# Reshaping a nanobody against a beta-hydroxyacyl-ACP dehydratase

A tryptophan on one of the target's helices offers its broad ring to the nanobody, with leucines nearby adding to the nonpolar surface. The target is a beta-hydroxyacyl-ACP dehydratase from Planctomycetota. All structures and effects described here come from computer predictions assessed at the interface, and none has been measured.

Target sequence: MPEATAETLANSTSTRGDAGRGDASDRNTLLFDLDGIDLSRRLLDREQLQAWIPHRGVMQLLDSVTWISDDKSRGIGHRTIRSDEFWVEGHFPERAAFPGVLMVETAAQLAAYMFNLRLGGPSLPAFLRIENCSFRNHVGPGDEFYVLCRDVKVGKRRFVSDVQGIVGDSIAFQARLSGMTLEGRHS

Starting nanobody: QVQLQESGGGLVQPGGSLRLSCAASGRIGSNYIASWFRQAPGKEREFVAVASSRRDYTFYADSVQGRFTVSRDDAKNTVYLQMNSLKPEDTAVYYCAIFDLQEDGDVSVYWGQGTQVTVSA

The predicted pose of the binder on its target:
């Protein structure tokens, strides 16, 4: 019930005047169509993600991977925004707001998972660039935050992805991310 | 259907060693990752180690780095966890998990039933 449905998200992307030139509807358009996607599904949960991405503790921001497209080029991840998180007291004391940089990091963890899925195993990721990042809507305790990721370029060690964060019908942020795998130490 | 069976657990003194095995009955594919998790009493299950089937890559939790080694014997369809310099904090039920990578982006996850490791003086 508190979770956004695929129908609800699809309706938010079906704005009138979709083909309008230079209008704000392009900024409110989802990266891809969610019709037929079951957002309640969990392909991997928080624990299982630890076998795929190196993030741990308070820095593991991605709670689950909900969906990956058949060609692995698109994915959806999820987290619950909790009232007991480390940032809540200080950002901001008058009203808790999920920090925009943590929205970006959550989406980056999904992008890293998707890259690792193509590799066939975990790797140590690093940021190269964050481009065209905009923050549009508040996210706070109690929200169910979904991240969408679509591949733009995928190389052997590098990737470029378009990402969005959403709550219900609202796009909270969007950006283009570039990352790479670092060849970490192996035991 | 893939079934996993862990073995090799037991009671050991601090500083001792154990070797856990995870035997798989019926391999689903050639593209998978094998991992170990553990659960201490009253705690959530936690990641220990992972090895990729396609890459010669292993990754370890900080708490076990340098003491534990994950390995595979593909001929025996078995994954191992060598545990050295064991500490009381390593006491837990150890679980093997296989993530079998599907061509359609799906991942099939298989868990073993667990094997108990107890480290006490």
């Amino acid at each position: 019930m508190p979770e956004a449905t695929a129908e609800t998200l699809a309706n938010s992307t079906s704005t009138r005047g979709d083909a309008g030139r230079g209008d704000a509807s392009d900024r409110n358009t989802l990266l891809f169509d969610l019709d037929g996607i079951d957002l309640s599904r969990r392909l991997l949960d928080r624990e299982q993600l630890q076998a795929w991405i190196p993030h741990r503790g308070v820095m593991q921001l991605l709670d689950s991977v909900t969906w990956i497209s058949d060609d692995k080029s698109r994915g959806i991840g999820h987290r619950t925004i909790r009232s007991d998180e480390f940032w809540v007291e200080g950002h901001f004391p008058e009203r808790a707001a999920f920090p925009g940089v943590l929205m970006v990091e959550t989406a980056a963890q999904l992008a890293a998972y998707m890259f690792n899925l193509r590799l066939g195993g975990p790797s140590l990721p690093a940021f190269l660039r964050i481009e065209n990042c905009s923050f549009r809507n508040h996210v706070g305790p109690g929200d169910e935050f979904y991240v969408l990721c679509r591949d733009v370029k995928v190389g052997k060690r590098r990737f470029v992805s378009d990402v969005q964060g959403i709550v219900g019908d609202s796009i909270a942020f969007q950006a283009r991310l570039s990352g790479m795998t670092l060849e970490g130490r192996h035991s | 259907q893939v079934q996993l069976q862990e073995s090799g657990g037991g009671l050991v003194q601090p500083g001792g060693s154990l070797r856990l095995s995870c035997a798989a009955s019926g391999r689903i594919g050639s593209n998978y990752i094998a991992s170990w998790f553990r659960q201490a009493p009253g705690k959530e299950r936690e990641f220990v180690a992972v090895a990729s089937s396609r890459r010669d890559y292993t990754f370890y939790a900080d708490s076990v780095q340098g003491r534990f080694t994950v390995s595979r014997d593909d001929a025996k369809n078995t994954v191992y966890l060598q545990m050295n310099s064991l500490k009381p904090e390593d006491t837990a039920v150890y679980y093997c998990a296989i993530f079998d990578l599907q061509e359609d982006g799906d991942v099939s996850v298989y868990w073993g039933q667990g094997t108990q490791v107890t480290v006490s003086a």

Residues are numbered sequentially along each chain, without an antibody numbering scheme.

At the start, the nanobody's Ile33 in CDR1 and Phe99 and Leu101 in CDR3 gather around that tryptophan, the target's Trp52. The framework contributes too: Phe47 lies against the target's Gln50 and Ala51, and Arg45 forms a salt bridge with the target's Glu47. Each variant is built on the best design so far and compared with it.

## F59G

F59G is expected to reduce affinity. The nanobody's Phe59, in CDR2, rests on the target's Pro54, whereas glycine only grazes the target's His186. Aromatic rings pair well with the face of a proline, and losing that pairing is the likely cost. The starting design stays.

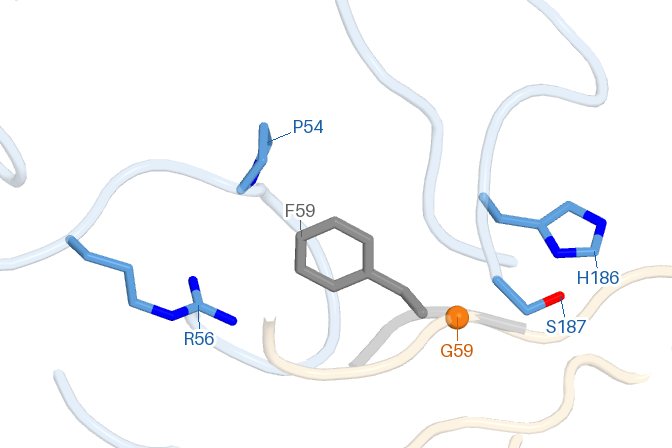
F59G near the target's Pro54 and His186, with the old side chain in gray, the new residue in orange and target residues in blue. Only one of the repeated predictions is pictured each time, with dashes for its possible hydrogen bonds; some don't hold up in repeat predictions, and the text doesn't count them.

## D56G/L101P/Q102R

Together, these swaps are expected to enhance affinity. In CDR3, Pro101 keeps the leucine's contacts with the target's Trp52 and Leu117. Arg102 makes a backbone hydrogen bond to the target's Lys72, which the glutamine only brushed. Position 56 in CDR2 has no steady contact before or after.

Elsewhere, the nanobody's Arg54 settles against the target's Leu119, and its Asp104 no longer sits close to the like charge of the target's Asp70. Proline may stiffen the loop helpfully, but no single swap can be credited. All three are carried forward.

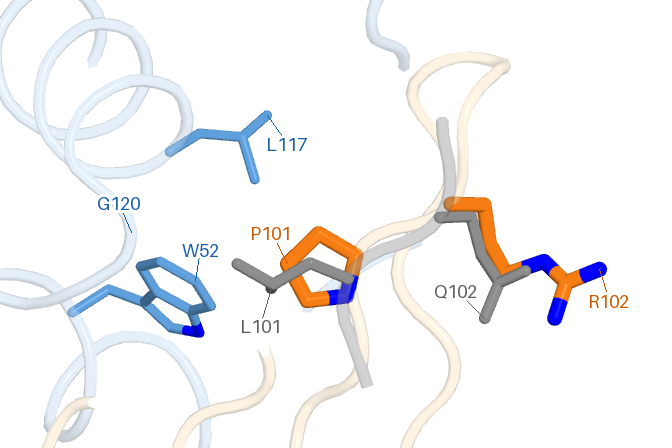
L101P and Q102R with the target's Trp52, Leu117 and Gly120.

## R54H

A drop in affinity is expected from R54H. In CDR2, Arg54 lies along the target's Leu119 and hydrogen-bonds to its backbone. The shorter histidine only skims the target's Leu119 and Gly120, and the nanobody's Tyr57 loses its own contact with that leucine. Reach may matter here, and arginine stays.

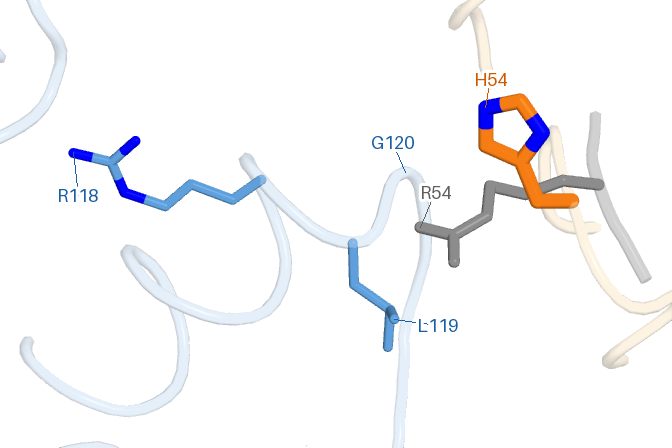
R54H beside the target's Arg118, Leu119 and Gly120.

## I33L/F59Q/G105Y

This variant is expected to reduce affinity sharply, and it cannot be placed on the target with confidence. The swaps alter the nanobody's Ile33, which meets the target's Ala51 and Trp52, remove the ring from the target's Pro54, and add bulk at Gly105 in CDR3. Any of them could be responsible, and none is kept.

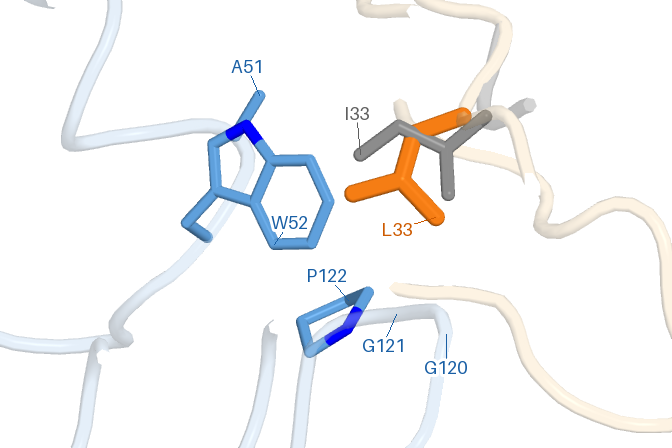
I33L near the target's Ala51, Trp52 and Pro122, with the variant laid onto the earlier design's pose.

## S53T/Y57M/G105K

Affinity is expected to fall steeply with S53T/Y57M/G105K. In CDR2, Thr53 loses serine's faint contact with the target's Gly120, and Met57 meets the target's Ser123 where tyrosine covered Leu119 and Gly184. Lys105 only brushes the target's Lys72, a like charge.

The nanobody's Ile33 gains a contact with the target's Gly121, while its Val109 leaves the target's Gln48. The damage cannot be assigned to one swap, and the set is dropped.

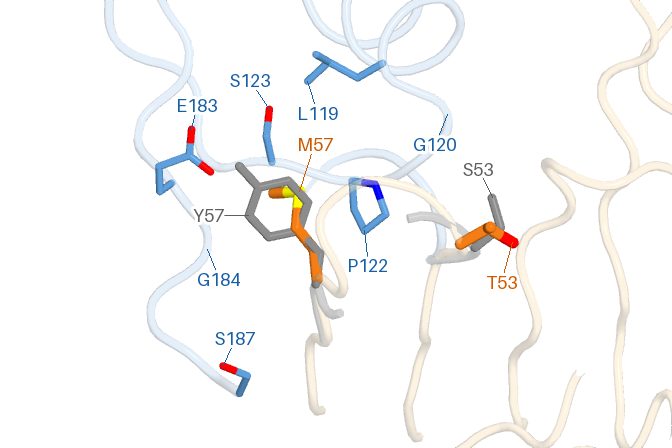
Y57M and S53T among the target's Leu119, Gly120, Ser123 and Gly184.

## G105M

On its own, G105M is expected to reduce affinity greatly, and no reliable pose emerges. The nanobody's Gly105 lightly touches the target's Ile68, Ser69, Asp70, Lys72 and Leu117. There may be no room for a side chain, or the loop may need a bend that glycine makes easily. Either would fit the variants containing tyrosine or lysine here. Glycine remains.

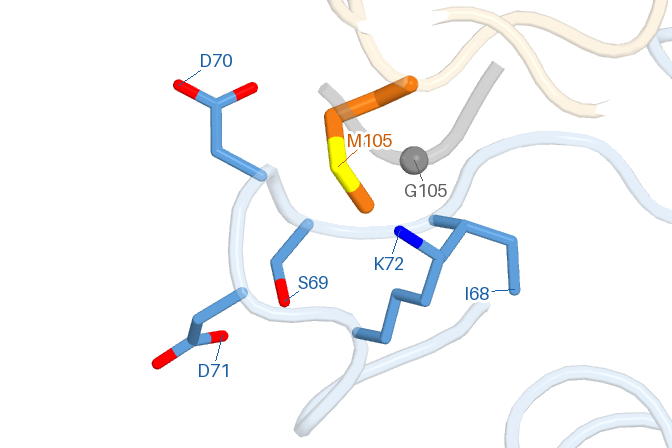
G105M beside the target's stretch from Ile68 to Lys72.

## V50Y/S52H/P101M

A large loss of affinity is expected for this trio, which also lacks a dependable pose. Before the swaps, the nanobody's Val50 and Ser52 in CDR2 sit against the target's Pro122 and Gly121 respectively, and its Pro101 meets the target's Trp52 and Leu117. All three replacements are larger, so crowding is plausible, though the culprit is unknown. None is adopted.

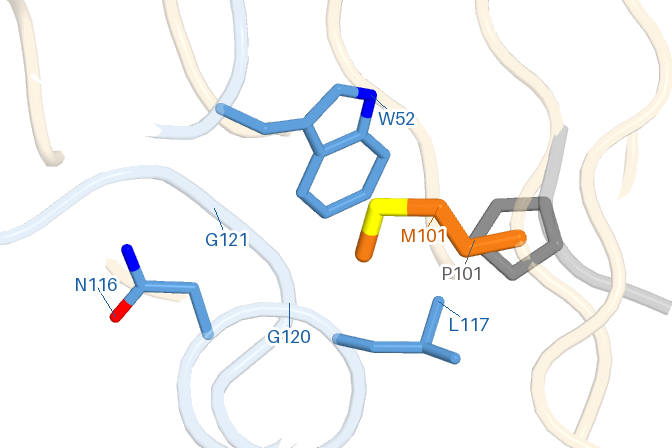
P101M near the target's Trp52 and Leu117, with the variant laid onto the earlier design's pose.

## R55G

R55G is expected to enhance affinity. Neither arginine nor glycine at this CDR2 position touches the target steadily, so the contacts do not explain the gain. Glycine may ease the loop's turn, or shedding a positive charge may help. The swap joins the best design so far.

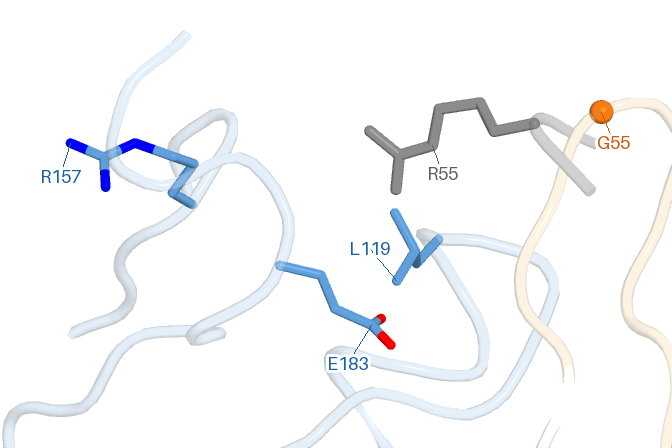
R55G with the target's Leu119, Arg157 and Glu183.

## R54I

With R54I, affinity is expected to drop sharply. The nanobody's Arg54 has no steady target contact in the current model, yet the isoleucine variant yields no trustworthy pose. Direct contacts cannot account for this, although a branched side chain may suit the loop poorly. Arginine is retained.

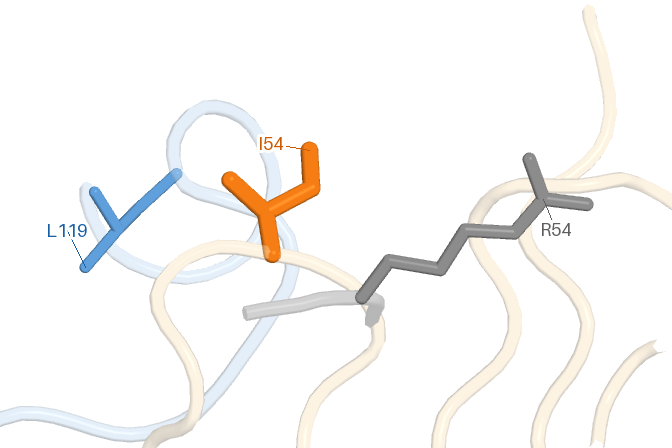
R54I near the target's Leu119, with the variant laid onto the earlier design's pose.

## F59I

F59I is expected to lower affinity. Isoleucine keeps the contact with the target's Pro54 and also reaches its Pro122. Touching more residues need not mean a better fit, and a flat ring probably matches this surface better than a branched chain. Phe59 stays.

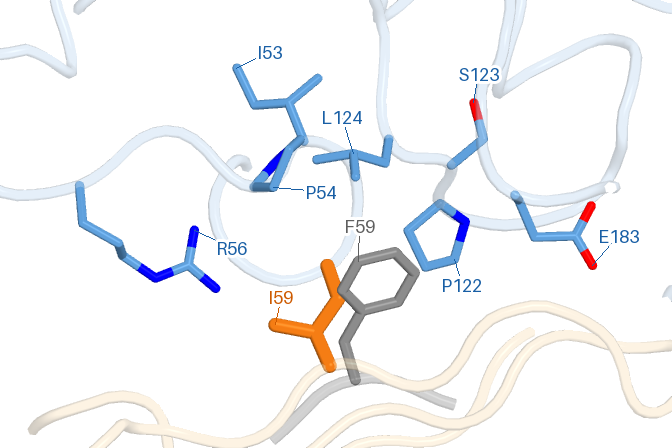
F59I with the target's Pro54 and Pro122.

## V107I

Enhanced affinity is expected from V107I. In CDR3, valine falls just short of the target's Leu44, Trp52, Tyr113 and Leu117. Isoleucine, one carbon larger, nestles against the target's Leu43, Leu44 and Trp52. It appears to fill spare nonpolar space while keeping valine's branched shape, and it is carried forward.

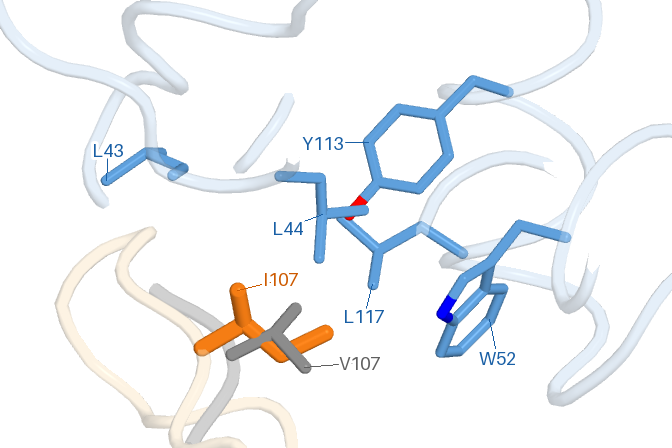
V107I among the target's Leu43, Leu44, Trp52, Tyr113 and Leu117.

## R54M

The R54M swap is expected to reduce affinity. Arginine now just grazes the target's Leu119, and methionine makes no steady contact. So small a difference explains little. Since histidine and isoleucine also fare worse, arginine's charge or hydrogen-bonding tip may matter. It stays in place.

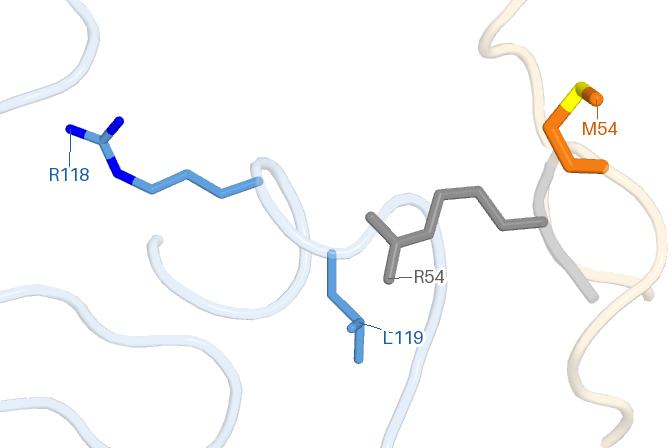
R54M beside the target's Arg118 and Leu119.

## F59W

F59W is expected to leave affinity about the same. Tryptophan covers the target's Pro54 and extends to its Pro122 and Leu124. Alongside the glycine and isoleucine results, this suggests that the aromatic ring matters and that extra area adds little. Phenylalanine is kept.

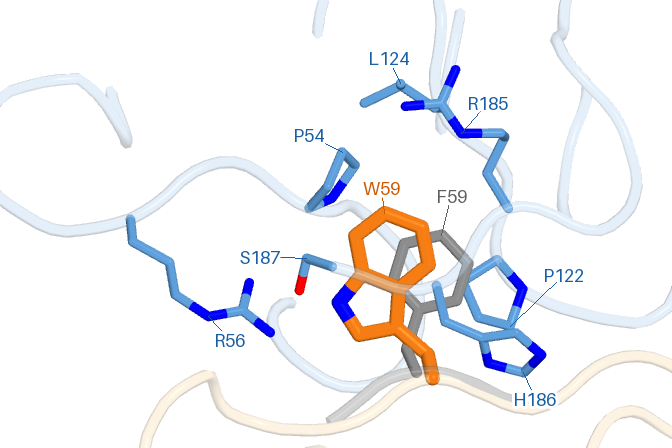
F59W with the target's Pro54, Pro122 and Leu124.

## D104Y

D104Y is expected to reduce affinity substantially. The CDR3 aspartate only brushes the target's Ile68 and Asp70, while tyrosine presses against Asp70. Meanwhile, the nanobody's Pro101 loses contact with the target's Trp52, and Arg102 loses its backbone hydrogen bond to the target's Lys72. The new ring seems to displace the loop, and the swap is rejected.

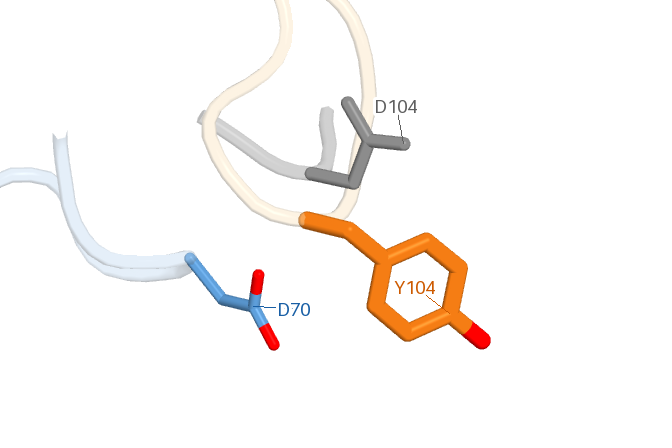
D104Y next to the target's Asp70.

## I107Y

A steep decline in affinity is expected with I107Y, and the nanobody docks differently. Tyrosine leaves the target's Leu43, Leu44 and Trp52 to lie against its Ala51, Pro54 and Pro122, hydrogen-bonding to the backbone of Gln50 and Ile53. These contacts belong to another pose, which suggests that the original niche cannot hold the ring. Ile107 stays.

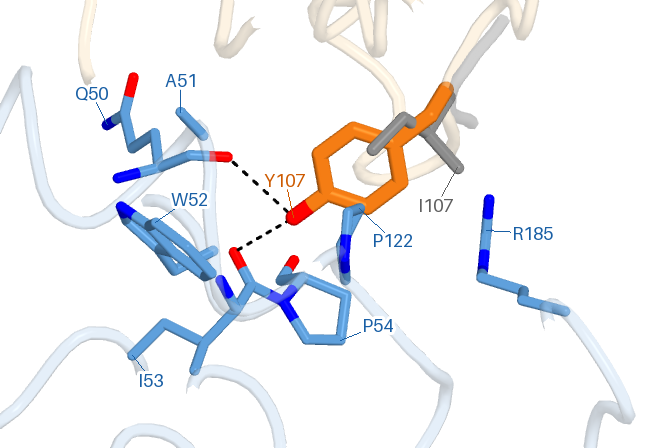
I107Y with the target's Gln50, Ala51, Ile53, Pro54 and Pro122, with the old binder laid onto the new pose.

## The resulting design

The best design overall carries R55G/D56G/L101P/Q102R/V107I. Its interface is modelled with confidence, and it is expected to have much higher affinity than the start.

Final nanobody: QVQLQESGGGLVQPGGSLRLSCAASGRIGSNYIASWFRQAPGKEREFVAVASSRGGYTFYADSVQGRFTVSRDDAKNTVYLQMNSLKPEDTAVYYCAIFDPREDGDISVYWGQGTQVTVSA

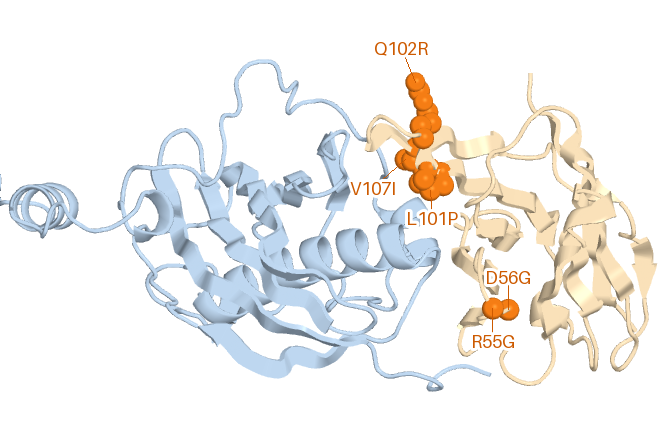
The whole final complex, with the target in pale blue, the nanobody in pale orange and side chains that differ from the start as orange spheres.

## What this target wants from a binder

The predictions favor close nonpolar packing around the target's Trp52, supplied by the nanobody's Ile33, Phe99, Pro101 and Ile107. Position 107 does best with a medium, branched side chain. Position 59 prefers an aromatic ring against the target's Pro54, and the framework's Phe47 covers the target's Gln50 and Ala51.

Polar contacts surround this core in the final model. The nanobody's Arg45 and Asp106 form salt bridges with the target's Glu47 and Arg41 respectively. Its Ser53 and Arg102 make backbone hydrogen bonds with the target's Gly120 and Lys72.

On the nanobody, the predictions also favor arginine at 54 and glycine at 55 and 105, despite their sparse contacts. They argue against losing the ring at 59, adding a bulky side chain at 105, or placing tyrosine at 104 or 107.